# Minibinder mutations against a bacterial cytoplasmic protein

The target was a bacterial cytoplasmic protein, or possibly one domain of it.

Target sequence: MGIKELLPIGSVVLLEGGEKKLMIFGIKQTADDVEYDYIGVIYPEGNLGNDQGQFFFQHEDIKEVIFKGYEDDERENFIGRLADFYAKQG

Starting binder: MSLERRIRRELRRFQRAARRIADYIDRYYEKGGPMSEAERAQFRFYLFRLEFHIARLARLKAETSDEDLRAKLQRQLRARLRLKEIVREILDQ

Predicted complex (target, then binder):
């Protein structure tokens, strides 16, 4: 899956096996040397102070996109630069 | 990093999370008394996290043909199912 196909932050999704929604607040995040497509917070509670409400997951973990987050030119420029960075990495 | 190595690292993350849940359960029982609203909310959150772990562990098991790793994933899956049942029983009180 290409970088430009990643969901924008602010997207609300439902993961396989779970009944709770998550809101995406970061992309291409690393935890313990494993890179994940997304980091999300539990919806509607949000950040619970530390990492308790946070979930690292891959795009393939998503069962349903409930709401696609906000997109504008600023976001498009960012995702383009990120895609260029990953293209140079390998 | 190989698929199996990535799976093993993800297992370590899941194991740390599971230990936190187990420790919280122990502290809850040690405290005694009725479940507070904050405790109920925390147990509901842990129930969801365990459900996510179970689904993810099942997927990881399906992705590898390494028999030792598959056995390890199955044991972890069973452990999470048991922990989930404990949390469900607490919430049903």

All structures and outcomes here were computed, and none was tested by experiment.

## 1. E51→Q

E51→Q, in the binder's second helix, was predicted to be neutral. The glutamate only grazed target G17 and E19, and the glutamine found no steady partner, so this charge seemed to matter little. The starting binder remained the best design so far.

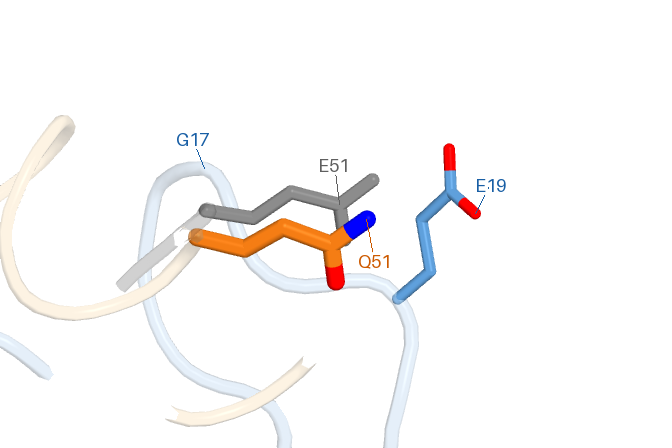
E51→Q near target G17 and E19, with the old side chain gray, the new one orange and target residues blue. Throughout, dashed lines are the polar contacts of just the one model drawn; only those that persist from model to model count as bonds in the text.

## 2. F48→N

The second-helix mutation F48→N was inferior by the score and was dropped. The phenylalanine had rested against target G18, K20, L22, I42 and F55. Asparagine could not be placed reliably, but a small polar group was probably a poor cover for this largely nonpolar patch.

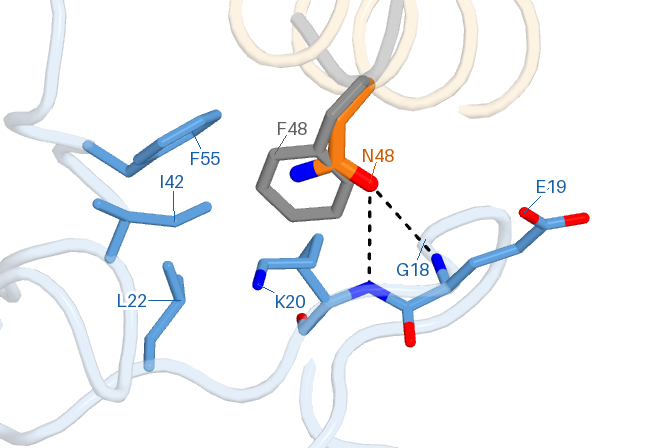
F48→N with target G18, K20, L22, I42 and F55.

## 3. F45→Y

One helical turn away, F45→Y scored level with the best design so far and was not kept. Tyrosine preserved the packing against target I42, Q52, G53 and F55. It lost target L48 and added a hydrogen bond to the G53 backbone, for no net benefit.

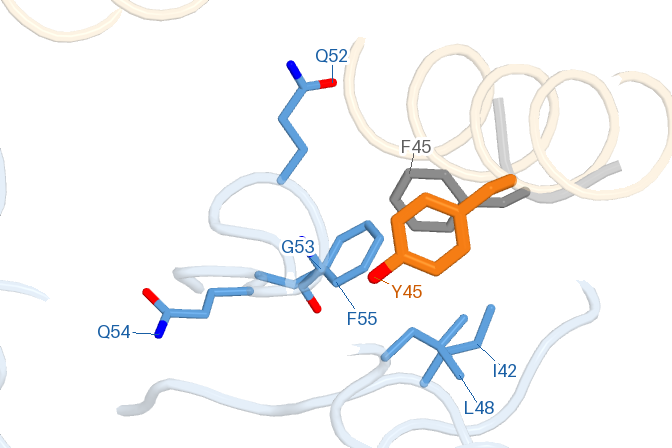
F45→Y with target I42, L48, Q52, G53 and F55.

## 4. R16→K

In the first helix, R16→K was predicted to be neutral, and arginine stayed. The shorter lysine gave up the salt bridge to target D32 and made no lasting contact. Binder R20 meanwhile paired with target D51, which may have offset the loss.

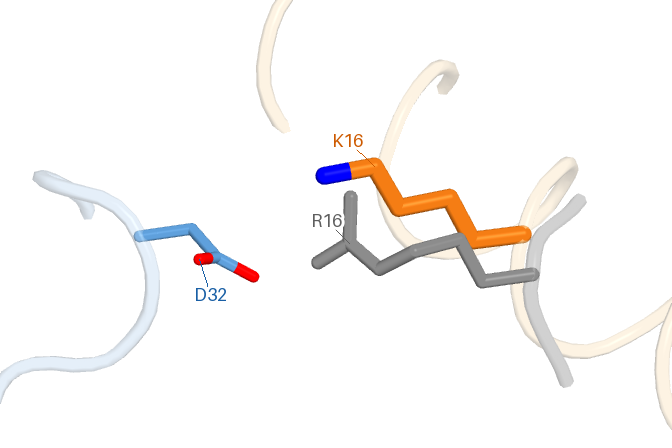
R16→K beside target D32.

## 5. F45→I

F45→I was superior by the score and gave a new best design so far. Of the phenylalanine's target partners (I42, L48, Q52, G53 and F55), isoleucine retained only I42. Binder R49 gained a hydrogen bond to the backbone of target D51, while binder R59 stopped packing against target D61. A smaller side chain may have let the helix settle more comfortably.

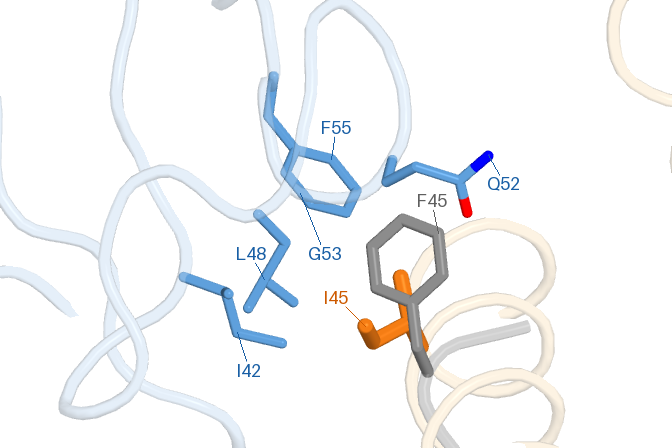
F45→I with target I42, L48, Q52, G53 and F55.

## 6. R9→F

The prediction for R9→F, in the first helix, was deleterious, so it was discarded. Arginine had lain against target D33 and V34, forming a salt bridge with D33. Phenylalanine touched target D32 and V34, but an uncharged ring likely suited this acidic loop less well.

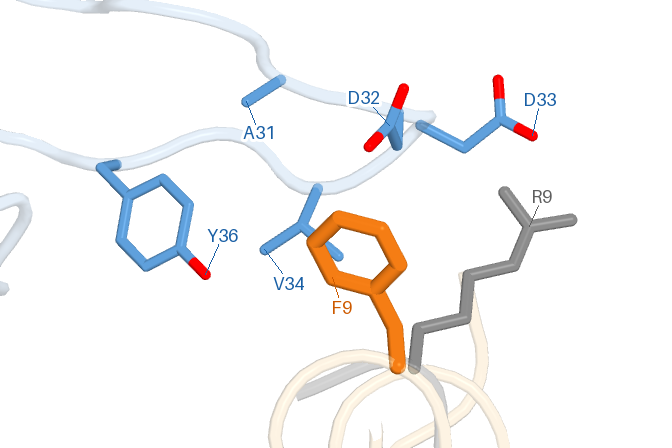
R9→F with target D32, D33 and V34.

## 7. E51→D

E51→D left the score essentially unchanged and was not adopted. Glutamate had brushed target G17 and G18, and the shorter aspartate brushed only G17. Binder R49 also lost its hydrogen bond to the target D51 backbone, at no evident cost.

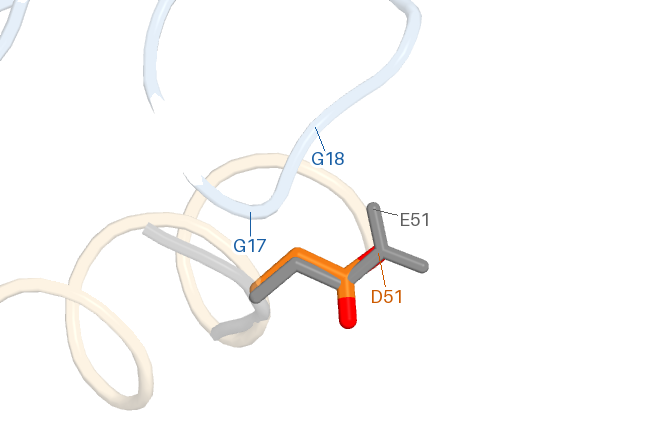
E51→D near target G17 and G18.

## 8. R59→I

R59→I, late in the second helix, was predicted to be strongly deleterious and was rejected. Arginine had packed against target E60, hydrogen-bonded to its backbone and formed a salt bridge with target D61. The isoleucine's position was uncertain, but its side chain could supply neither polar interaction, which plausibly explained the drop.

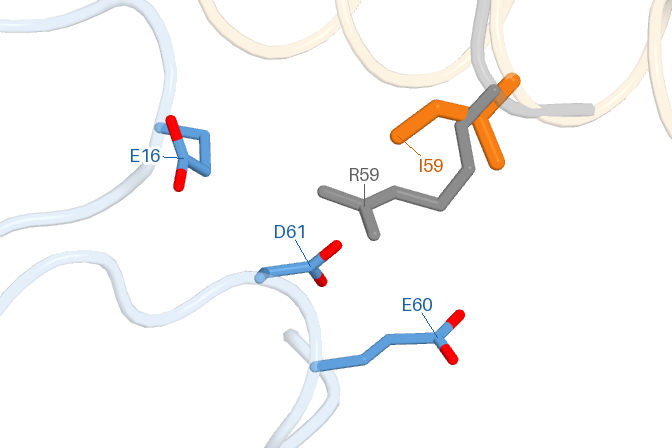
R59→I with target E16, E60 and D61.

## 9. E63→K

The charge reversal E63→K was predicted to be beneficial and was carried forward. Near the end of the second helix, glutamate had sat close to the equally negative target E60, whereas lysine formed a salt bridge with it. Turning repulsion into attraction was the likely gain. Elsewhere, binder R13 picked up packing against target Y36, and binder R49 lost its hydrogen bond to the target D51 backbone.

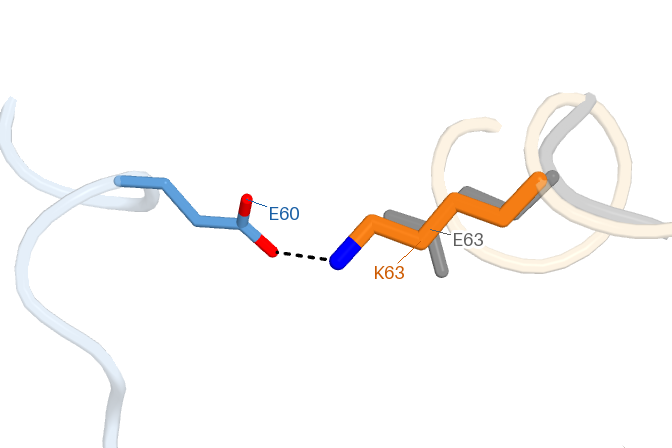
E63→K beside target E60.

## 10. R13→Y

R13→Y, in the first helix, proved inferior by the score and was set aside. Arginine had contacted target A31, D32 and Y36, with a salt bridge to D32 and a hydrogen bond to Y36. Tyrosine merely leaned on target D32 and F56. That packing, plus a new contact between binder Y46 and target Q52, apparently could not replace the polar bonds.

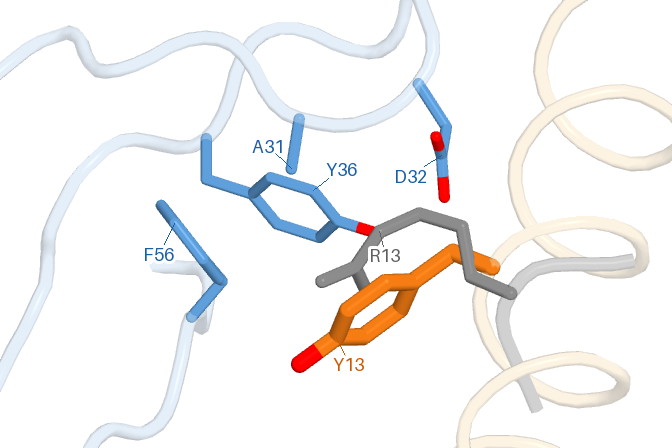
R13→Y with target A31, D32, Y36 and F56.

## 11. Q42→M

Early in the second helix, Q42→M was superior by the score and joined the best design so far. A hydrogen bond to target Q52 gave way to methionine packing against the same residue, and binder Y46 packed there too. Flexible nonpolar cover may have been worth more than a hydrogen bond that had to compete with water.

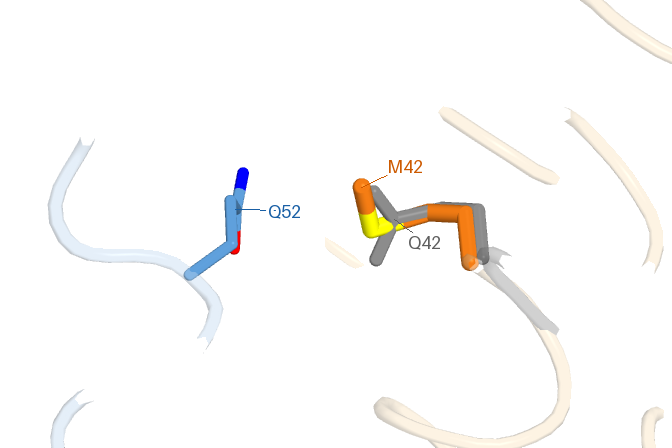
Q42→M beside target Q52.

## 12. I45→Y

I45→Y was far inferior by the score, and isoleucine was retained. Tyrosine exchanged the contact with target I42 for L48, Q52, G53 and F55, hydrogen-bonding to the Q52 and G53 backbones. However, binder R20 lost its salt bridge to target D51, and binder M42 left target Q52. With contacts also shifting at binder M1, R9 and F52, the ring seemed to reposition the binder. Tyrosine had matched phenylalanine in design 3, but both rings fell short of isoleucine.

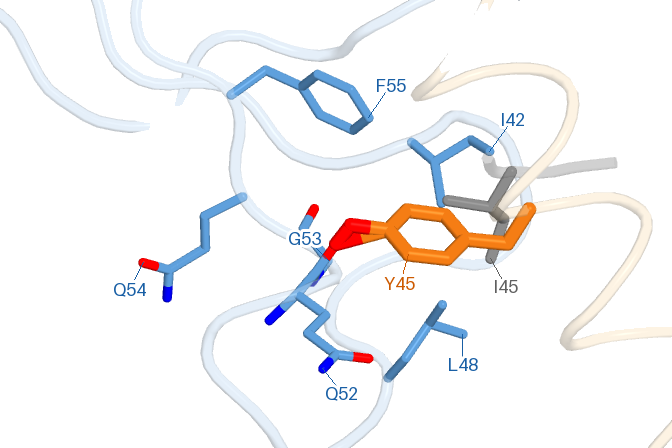
I45→Y with target I42, L48, Q52, G53 and F55.

## 13. R56→A

A large deleterious effect was predicted for R56→A, which was not kept. From the second helix, arginine had formed salt bridges with both target E60 and D61. Alanine had no steady contact, suggesting that this acidic pair needed a long, positive partner.

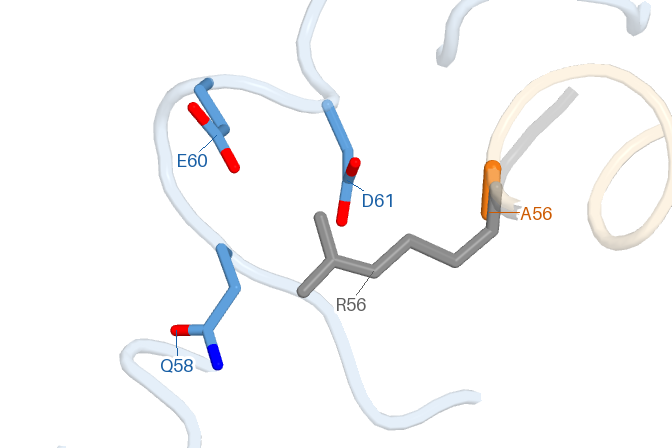
R56→A with target Q58, E60 and D61.

## 14. F52→L

F52→L, midway along the second helix, was predicted to be beneficial and was adopted. Phenylalanine had touched target L15, F57 and D61, while leucine sat against target L15 and F55, perhaps a better fit to the nonpolar surface. Binder R13 also reached target V34. The gain came although binder R9 lost its salt bridge to target D33 and binder I45 loosened from target I42.

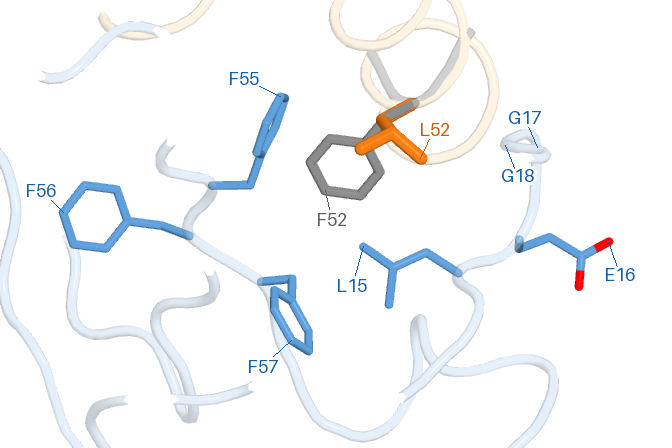
F52→L with target L15, F55 and F57.

## 15. E51→Q

On the updated binder, E51→Q was predicted to be neutral, and glutamate remained. Both side chains only skimmed target G17, G18 and E19, consistent with a position at the edge of the interface.

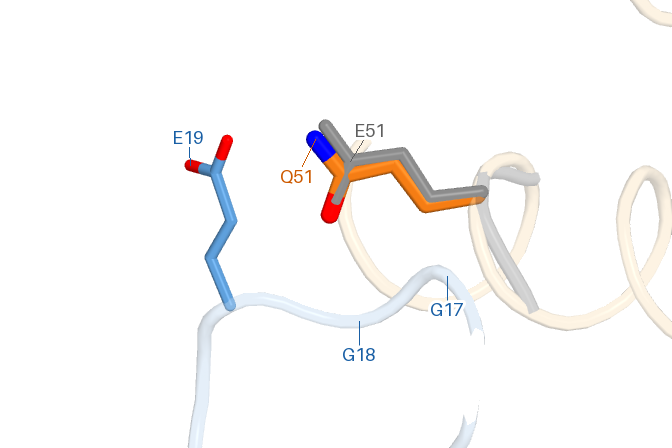
E51→Q near target G17, G18 and E19.

## 16. I45→Y

With L52 now in the binder, I45→Y was predicted to be strongly deleterious and was rejected. Isoleucine had lightly touched target I42, L48, Q52 and F55, and tyrosine pressed on I42 and L48. Binder R20 again lost target D51, and binder Y46 lost both its hydrogen bond and its packing with target Q52. The added bulk appeared to cost the neighbours their contacts.

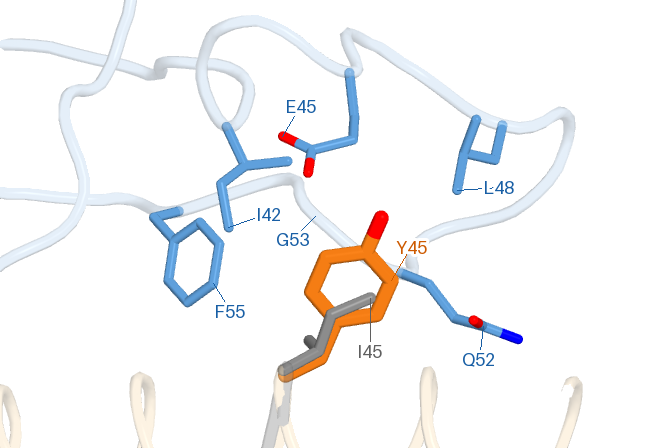
I45→Y with target I42, L48, Q52 and F55.

## The resulting design

Design 14 was the best overall, combining Q42→M, F45→I, F52→L and E63→K. It was far superior to the start by the score, and its interface was modelled with confidence.

Final binder: MSLERRIRRELRRFQRAARRIADYIDRYYEKGGPMSEAERAMFRIYLFRLELHIARLARLKAKTSDEDLRAKLQRQLRARLRLKEIVREILDQ

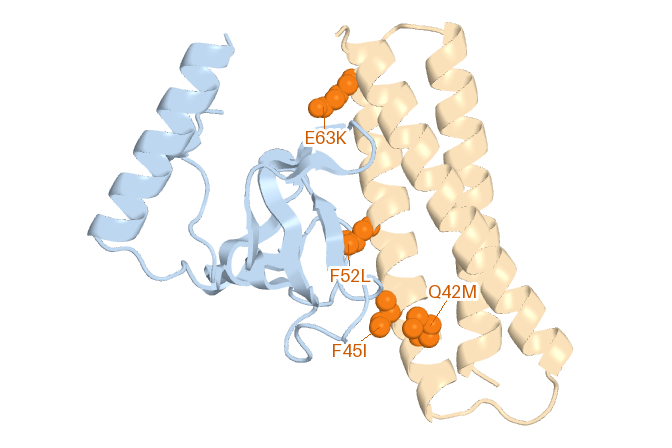
The final complex, with the target pale blue, the binder pale orange and the mutated side chains as orange spheres.

## What the predictions favored

The predictions favored a nonpolar centre flanked by positive charge. Binder F48 covered target G18, K20, L22 and F55, and a leucine at binder position 52 suited target L15 and F55. Binder R49 hydrogen-bonded to the backbone of target Q52 and Q54, though it was never varied. Methionine was preferred to glutamine at binder position 42, where it joined Y46 against target Q52.

On one flank, binder R56, R59 and K63 met target E60 and D61. On the other, binder R9 and R13 faced the target's acidic D32–D33 loop, and arginine beat an aromatic residue at both. Binder position 16 tolerated lysine, and position 51 accepted glutamate, glutamine or aspartate.

The predictions argued against removing the positive charge at binder positions 9, 13, 56 or 59, placing an acid opposite target E60, or putting a small polar residue at binder position 48. At binder position 45, they favored compact isoleucine over an aromatic ring, even though the rings made more direct contact.